# Reviewing nanobody changes against a Clostridium HIRAN domain

A single tyrosine is the only aromatic residue in the patch considered here, a surface of strands and loops on a HIRAN domain-containing protein from Clostridium. The binder was a 120-residue nanobody (VHH), with binding loops CDR1, CDR2 and CDR3. Every complex was modeled, and every binding outcome was a prediction rather than a measurement.

Target sequence: MKDNVIIIGYKDTEFENDKKEKISLIKVSYLTKNNGEAIGYLPSQTTFKDLDKQRILQSLDCVPGLFEAEYGVVPGKNNKPELKVISFNFVKPIQISSLFESK

Starting nanobody: EVQLVESGGGLVQAGGSLRLSCAASGFTSNFDMTTWYRQAPGKEREWVAAIDNNGNTLYADSVKGRFTISRDNSKNTVYLQMNSLKPEDTAVYYCNVQILISPGYYLSYWGQGTQVTVSS

Predicted complex (target, then binder):
């Protein structure tokens, strides 16, 4: 399944946990089509770790921007199969920084 | 009416093979993920294999290398090829389908199950 999304931002984080293990992740925040359950657009967030993080970073040509998201089966909680966003394909940039300027 | 019908179960000797089918009818859209589950007597239901509508697959460790999940979009059917069957594979096998409505929200449907019995 593929769908258009607006990636509004991402955060690239590396840290050590309490067990001295290196944690490398990216959290991607995006908007999807409004399905009528809300007024406006409620953001979604997904996280990619390690090798998946590196692959996703290479696909984030310009953020914020319009992307095509692909959903697929991945291991979820307790290794149970779950449908999640597995990739983003860049379509075009979206300019939003000027919208925060004072009038 | 939405229906899921499993078939292809039966009695087989250890080392044998069976092919299960999960046929869907009454759906207005393709399902986004199909997962085979199994439940042995006195045990909790456990997932076995999953396939998405792009053909990506996931297998439980206990069946990896022996079972193959596949689908035929023209027939709206998902298959589970079970090779090198062991008595431990004896269970009722269920298919579960999911249709993604929005992030974090999906519809889920279950079949009635098909019995697989592997004799030693």
């Amino acid at each position: 399944m593929k769908d258009n999304v607006i990636i509004i931002g991402y955060k690239d984080t590396e840290f050590e946990n309490d067990k001295k293990e290196k944690i490398s992740l990216i959290k991607v925040s995006y908007l999807t089509k409004n399905n009528g359950e809300a007024i406006g657009y409620l953001p979604s967030q997904t996280t990619f770790k390690d090798l998946d993080k590196q692959r996703i970073l290479q696909s984030l040509d310009c953020v914020p921007g319009l992307f095509e998201a692909e959903y697929g089966v991945v291991p979820g909680k307790n290794n149970k199969p779950e449908l999640k966003v597995i990739s983003f394909n860049f379509v075009k940039p979206i300019q939003i920084s000027s919208l925060f300027e004072s009038k | 009416e939405v229906q899921l019908v499993e078939s292809g179960g039966g009695l087989v000797q250890a080392g044998g093979s069976l092919r299960l089918s999960c046929a869907a009818s009454g759906f207005t859209s393709n399902f986004d993920m199909t997962t085979w589950y199994r439940q042995a007597p006195g045990k909790e239901r456990e997932w076995v294999a999953a396939i998405d509508n792009n053909g990506n697959t996931l297998y439980a460790d206990s069946v990896k290398g022996r079972f193959t999940i596949s689908r035929d979009n023209s027939k709206n059917t998902v298959y589970l090829q079970m090779n090198s069957l062991k008595p431990e594979d004896t269970a009722v096998y269920y298919c579960n389908v999911q249709i993604l409505i929005s992030p974090g929200y999906y519809l889920s449907y279950w079949g009635q199950g098909t019995q697989v019995t592997v004799s030693s």

Numbering runs sequentially along each chain, not by an antibody scheme. All changes were in the binder, and target residues are identified as such. Each candidate was built on and compared with the reference, the best design up to that point. The first reference was the starting nanobody, which could not be placed reliably on the target.

## Candidate 1

For N53→A + L58→Y + Y105→M, predicted binding was about equal to that of the reference, which stayed. CDR2 lost an amide and gained an aromatic ring, while CDR3 traded a ring for a flexible chain. The binding position remained uncertain, so no contacts could be assigned.

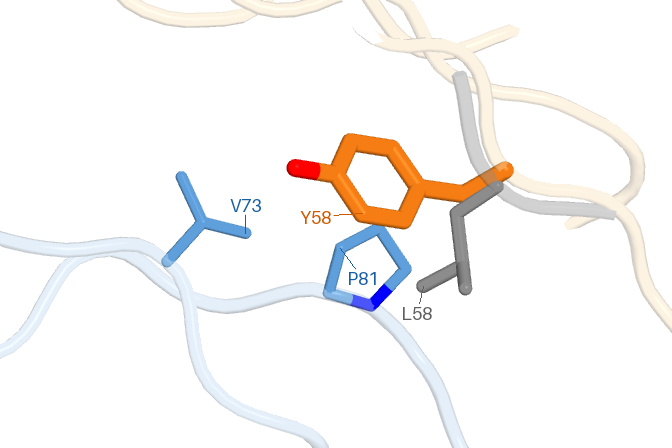
L58→Y with target V73 and P81, the old binder overlaid on the new pose; close-ups show old side chains gray, new ones orange and target residues blue. Throughout, dashed lines are the polar contacts of just the one model drawn; only those that persist from model to model count as bonds in the text.

## Candidate 2

A50→Q + D52→S + N56→M produced looser predicted binding than the reference and was dropped. These CDR2 changes enlarged a small residue, removed a negative charge and replaced an amide with a hydrophobic chain. Without a dependable pose, the loss could not be traced.

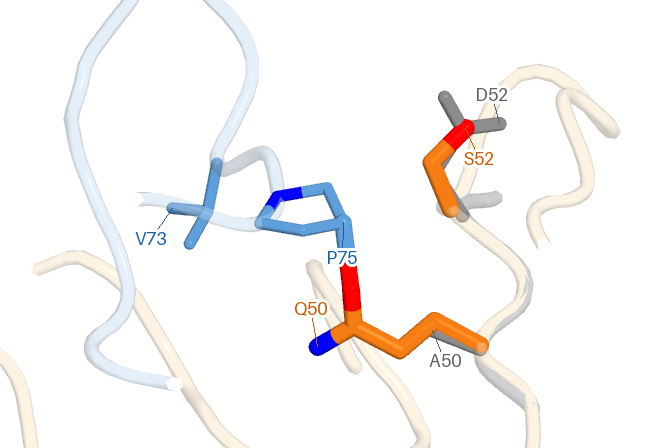
D52→S and A50→Q with target V73 and P75, the old binder overlaid on the new pose.

## Candidate 3

Introduced into the reference, D52→E + N53→G brought a loss in predicted binding and was discarded. The CDR2 acid grew by one carbon, and glycine gave its neighboring position more backbone freedom. The models still did not settle on an interface.

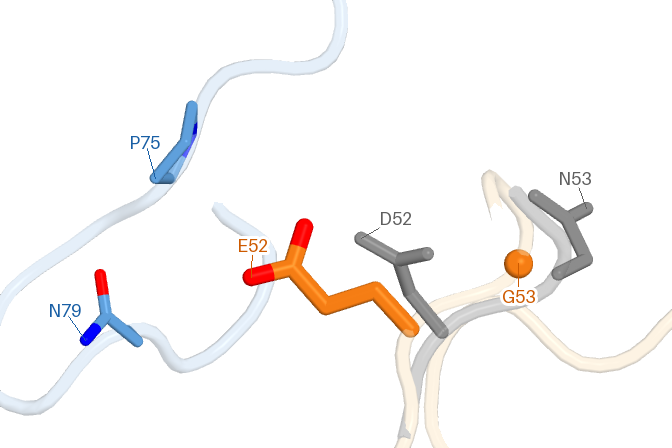
D52→E and N53→G with target P75 and N79, the old binder overlaid on the new pose.

## Candidate 4

T35→I + Q98→R was expected to leave binding roughly unchanged, and the reference stood. Isoleucine removed a hydroxyl from CDR1 and arginine put a positive charge in CDR3, but the pair yielded no trustworthy placement.

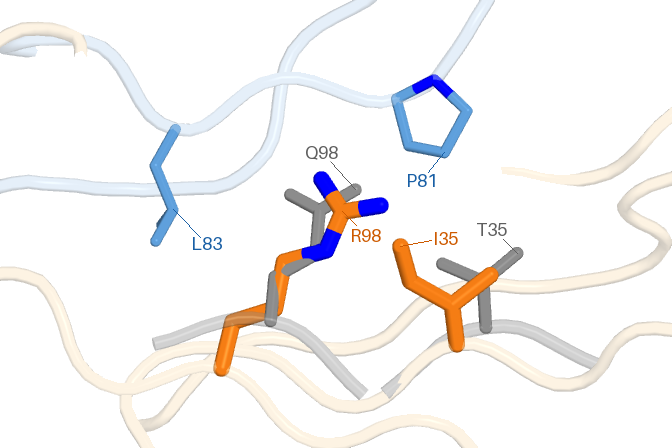
T35→I and Q98→R with target P81 and L83.

## Candidate 5

Under D32→E + A50→L + L100→M, modeled binding was worse, and none was kept. Each change lengthened a side chain, one per loop, while preserving its acidic or hydrophobic character. There were no reliable contacts to explain the decline.

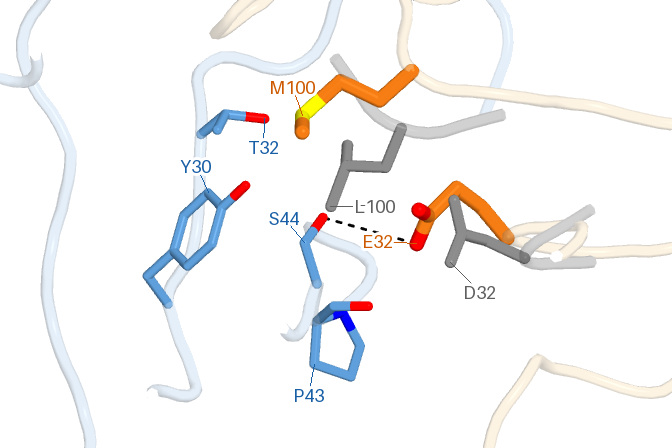
L100→M and D32→E with target Y30, T32, P43 and S44, the old binder overlaid on the new pose.

## Candidate 6

With M33→V + L58→Y + I101→Y, predicted binding deteriorated, so the reference remained. CDR1 took a shorter, branched residue and the other loops each gained a ring, with the pose still unresolved. L58→Y had also appeared in the neutral candidate 1, so it could not simply be blamed.

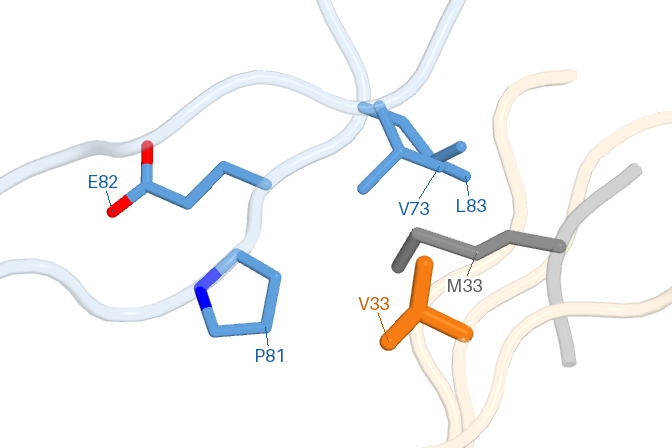
M33→V with target V73, P81, E82 and L83.

## Candidate 7

For N54→F + N56→L + T57→D, computed binding fell below that of the reference, and the set was dropped. Two CDR2 amides became hydrophobic beside a new acid. Such exposed hydrophobes generally need a matching surface, and no convincing one emerged.

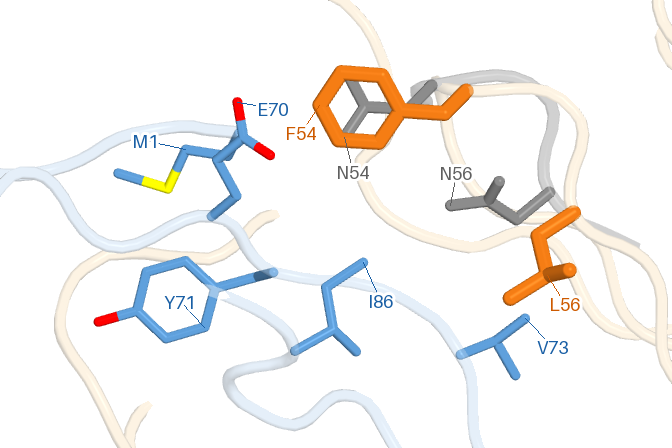
N54→F and N56→L with target M1, E70, Y71, V73 and I86.

## Candidate 8

D32→E + N53→E + S102→Y gave looser predicted binding and was not retained. It lengthened the CDR1 acid, added an acid to CDR2 and put a large ring in CDR3. The placement was too doubtful to reveal why it lost.

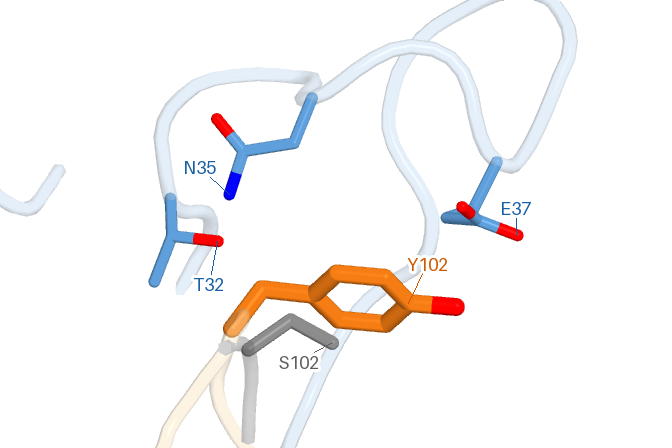
S102→Y with target T32, N35 and E37.

## Candidate 9

Introducing D52→Q + L58→I + L100→N caused a loss in modeled binding, leaving the reference in place. CDR2 lost a charge and had a branch point moved, while a hydrophobic CDR3 position became polar. Again, no firm contacts were available.

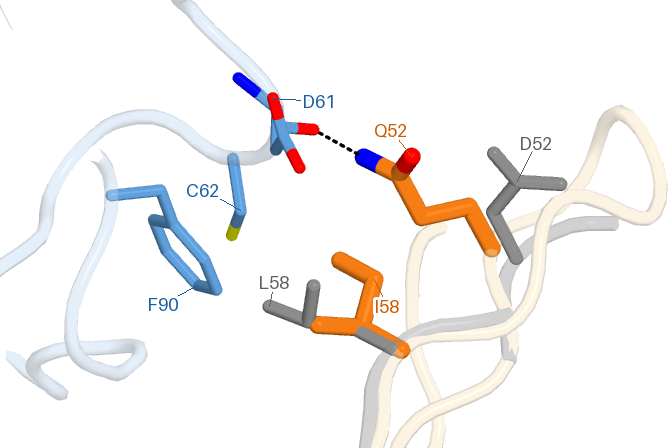
D52→Q and L58→I with target D61, C62 and F90, the old binder overlaid on the new pose.

## Candidate 10

F31→K + P103→G was predicted to strengthen binding greatly and became the reference. A well-defined complex now appeared. In CDR1, K31 formed a salt bridge with target D3 and lay against target Y71, a suitable setting for a charged tip on a hydrocarbon stem.

In CDR3, the backbone of G103 hydrogen-bonded to target S44. Proline restricts a loop and lacks a backbone NH, so glycine plausibly let it adopt a better fit. Neither change was tested alone, and the credit belonged to the pair.

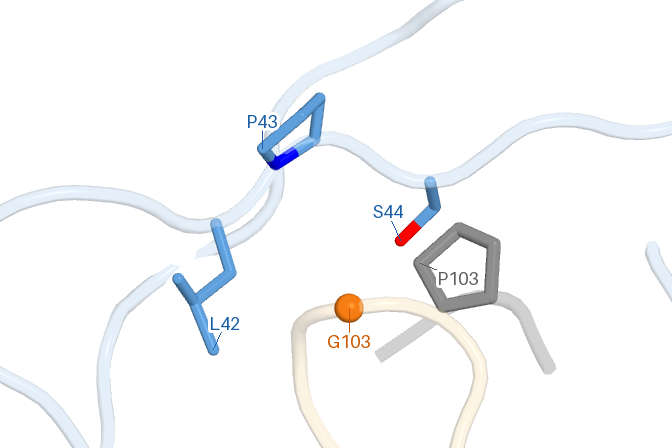
P103→G with target L42, P43 and S44, the old binder overlaid on the new pose.

## Candidate 11

Under D32→N + N54→S + I101→K, predicted binding was better, and all three were carried forward. In CDR3, K101 kept isoleucine's packing against target E37 and added a salt bridge to it. In CDR2, N54 had packed against target M1 and hydrogen-bonded to the backbones of target M1 and Y71; the smaller S54 kept only the bond to M1. In CDR1, N32 grazed target L83 as aspartate had, and now brushed target M1 too.

Elsewhere, N30 lost its contacts with the target's N-terminus, and S102 lost a backbone bond to target E37. The new charge pair may have outweighed these losses.

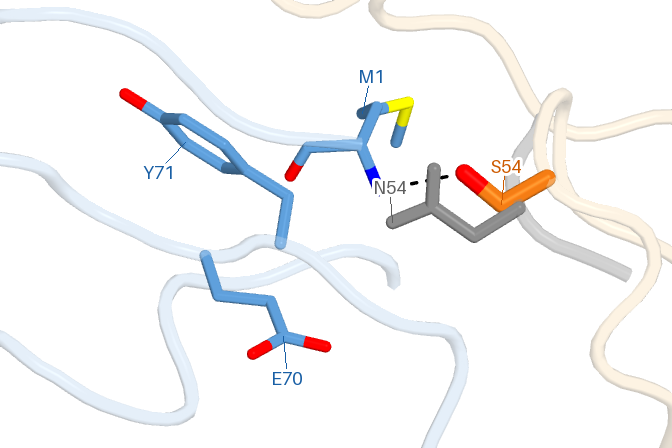
N54→S with target M1, E70 and Y71.

## Candidate 12

With M33→L + Q98→E + Y106→V, predicted binding improved, making this the reference. In CDR3, Q98 had lacked a stable partner, whereas E98 formed a salt bridge with target K80. In CDR1, L33 kept methionine's packing on target V73, P81 and E82 but no longer reached target L83. V106 lost tyrosine's hydrogen bond to the backbone of target L83 and made no lasting contact.

N30 and K31 gained packing against target M1, and K31 hydrogen-bonded to target Y71, while K101 let go of target E37. The gain may have reflected both the new salt bridge and a better-seated CDR1.

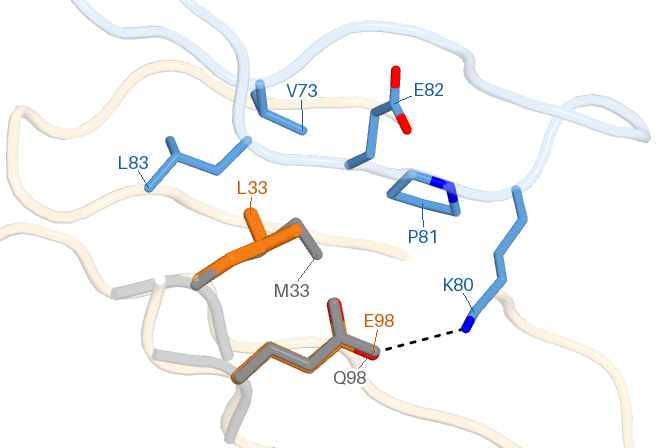
M33→L and Q98→E with target V73, K80, P81, E82 and L83.

## Candidate 13

For T35→Y + Y105→K, predicted binding was far poorer than that of the reference, and both were rejected. In CDR1, T35 had only skimmed target P81; tyrosine packed against and hydrogen-bonded to target K80 and P81. In CDR3, however, K105 gave up tyrosine's packing on target L42, and framework W47 lost its bond to the backbone of target N79. The added contacts, including some elsewhere, apparently could not compensate.

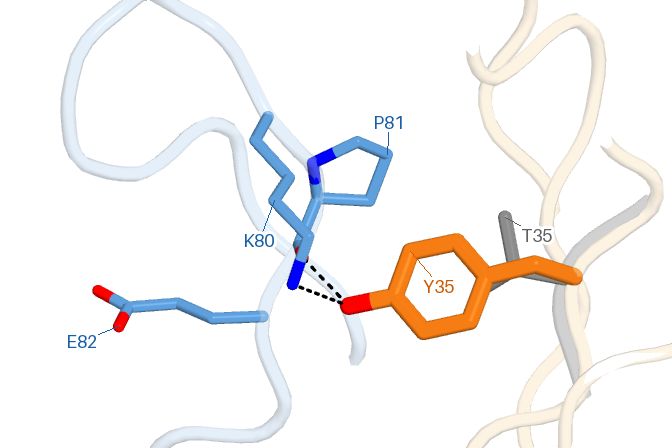
T35→Y with target K80, P81 and E82.

## Candidate 14

D52→T + G103→L + Y105→R produced much looser modeled binding and was discarded. In CDR2, T52 packed on target G72, V73 and L83 but lost aspartate's hydrogen bond to the V73 backbone. L103 exchanged glycine's bond to target S44 for packing on target L42 and P43 and a backbone bond to P43. R105 left target L42 and merely brushed target E37.

G104 also lost its bond to target S44, and K31 its bond to target Y71. The new packing seemed a poor substitute for these polar anchors.

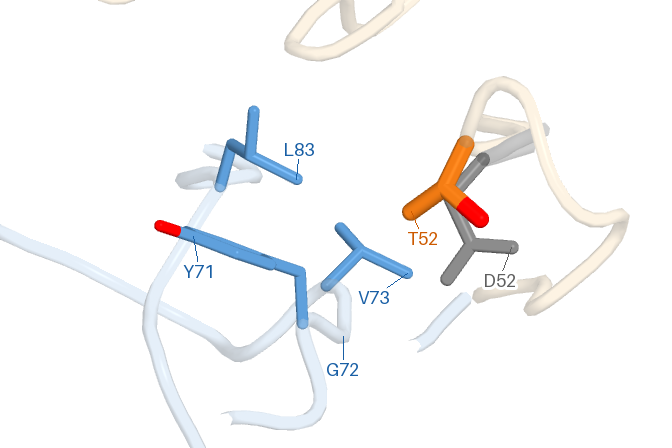
D52→T with target Y71, G72, V73 and L83.

## Candidate 15

Introduced into the reference, K31→I + N32→D + S102→A caused a large loss in predicted binding and was dropped. I31 retained none of lysine's contacts with target M1, D3 and Y71, and had no charge to offer the aspartate. A102 lost both the side-chain and backbone bonds to target E37, only grazing the target's T32–N35 loop. D32 packed more closely on target L83. Stripping polar contacts from two loops probably mattered more, though their shares could not be separated.

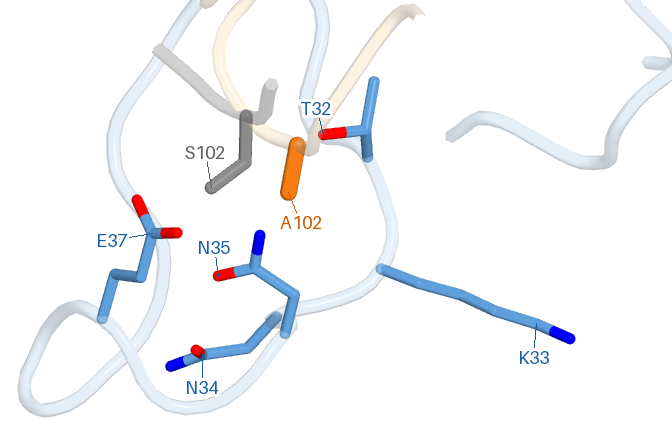
S102→A with target T32, K33, N34, N35 and E37.

## Candidate 16

N30→Q + G103→V was expected to weaken binding sharply, so the reference stayed. The longer Q30 in CDR1 barely reached target M1, against which asparagine had packed. V103 packed on target Y30 and S44, but the backbone bonds from positions 103 and 104 to S44 vanished, as did the S102 backbone bond to target E37 and the K31 bond to target Y71. A branched side chain may have forced CDR3 out of its close fit.

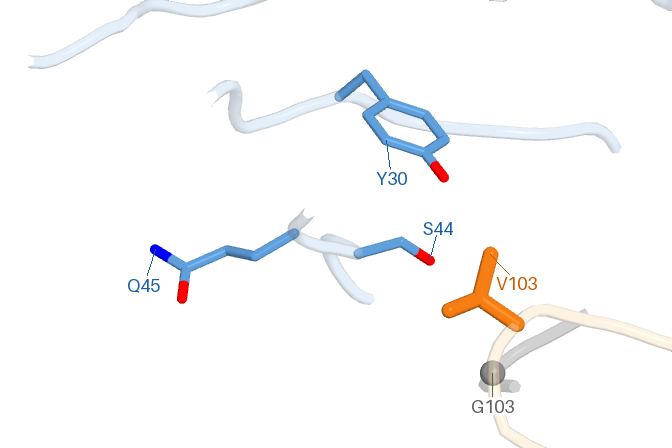
G103→V with target Y30, S44 and Q45, the old binder overlaid on the new pose.

## Candidate 17

Under S54→R + L58→P + G104→K, predicted binding was far worse, and nothing was kept. In the reference, S54 bonded to the backbone of target M1, L58 packed on target V73, P75 and P81, and the G104 backbone bonded to target S44. The candidate could no longer be placed with confidence. Long cations at two small positions, or proline's backbone constraint, could each have been responsible.

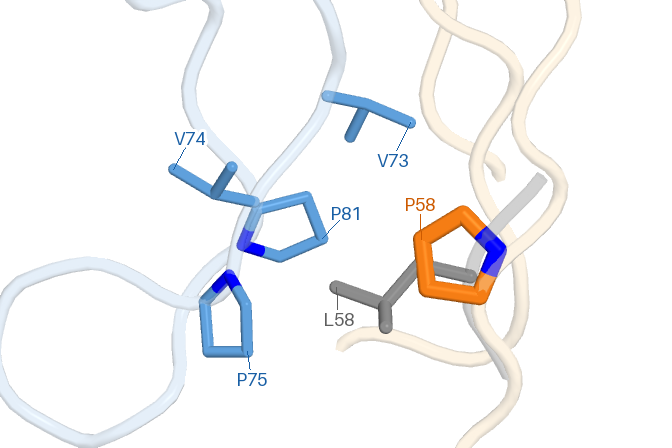
L58→P with target V73, V74, P75 and P81, the variant overlaid on the earlier design's pose.

## Candidate 18

With S54→T + G103→I, computed binding deteriorated greatly, and the pair was set aside. T54 lost serine's bond to the backbone of target M1. I103 traded the bond to target S44 for a backbone bond to target Y30 and packing on target Y30, T46, Y71, V85 and F88. Meanwhile, N30 left target M1, K31 lost its bond to target Y71, and S102 lost its backbone bond to target E37. Accommodating the isoleucine may have shifted the surrounding interface.

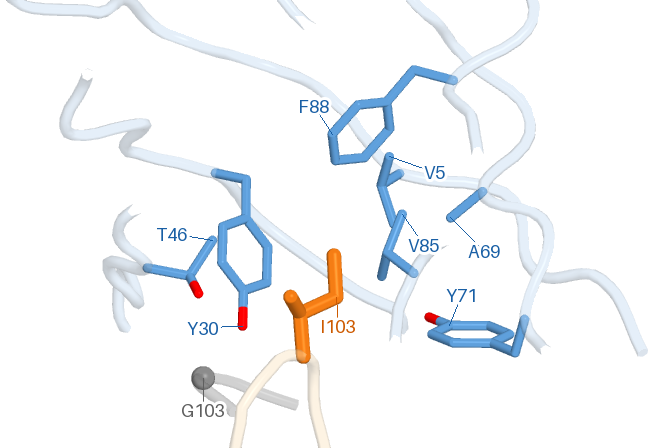
G103→I with target V5, Y30, T46, A69, Y71, V85 and F88, the old binder overlaid on the new pose.

## Candidate 19

For N30→V + L58→V + G103→D, predicted binding was lower than that of the reference, which was retained. V30 still packed on target M1, but the shorter V58 kept only target V73 and P81, losing P75. D103 rested on target L42, and positions 103 and 104 both lost their bonds to target S44. D52 also released the backbone of target V73. K101 regained its salt bridge to target E37, apparently not enough to offset the losses.

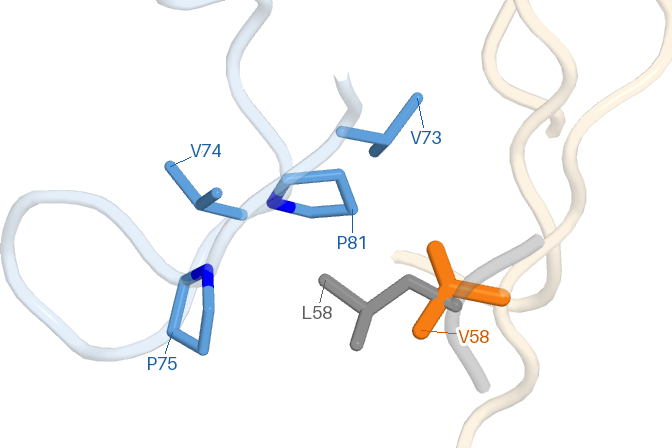
L58→V with target V73, V74, P75 and P81.

## The resulting design

Candidate 12 was the best overall, with a confidently modeled interface and far better predicted binding than the start. It carried F31→K + D32→N + M33→L + N54→S + Q98→E + I101→K + P103→G + Y106→V.

Final nanobody: EVQLVESGGGLVQAGGSLRLSCAASGFTSNKNLTTWYRQAPGKEREWVAAIDNSGNTLYADSVKGRFTISRDNSKNTVYLQMNSLKPEDTAVYYCNVEILKSGGYVLSYWGQGTQVTVSS

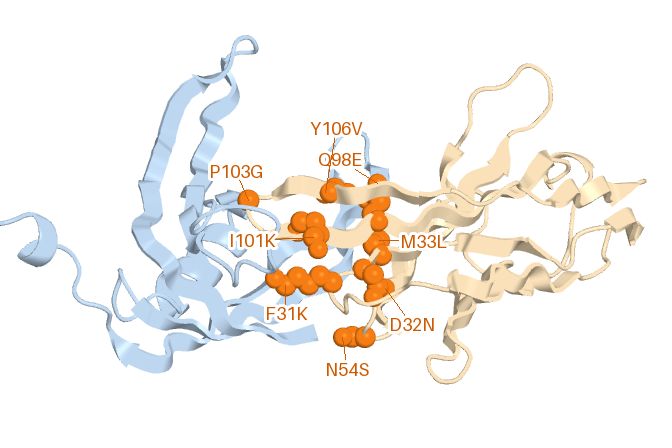
The whole final complex, with the target pale blue, the binder pale orange and side chains that differ from the start as orange spheres.

## What the target favored

Because changes always came in groups, these preferences were inferences. The predictions favored complementary charges: lysine at binder position 31 against target D3 and Y71, and glutamate at 98 against target K80. Around target V73, P75 and P81 they favored hydrophobic packing, supplied by L33, L58, A50 and framework W47. L100 covered target Y71, and Y105 covered target L42.

Short polar side chains suited the remaining anchors: D52 at the backbone of target V73, S54 at that of target M1, and S102 at target E37. Above all, the predictions favored glycine at 103, which together with G104 brought the CDR3 backbone to target S44. Every candidate that gave position 103 a side chain again did worse, even when it gained packing.

The predictions therefore argued against bulk in that glycine pair, a positive charge at 105, removal of the lysine at 31, and any added packing that came at the cost of established hydrogen bonds.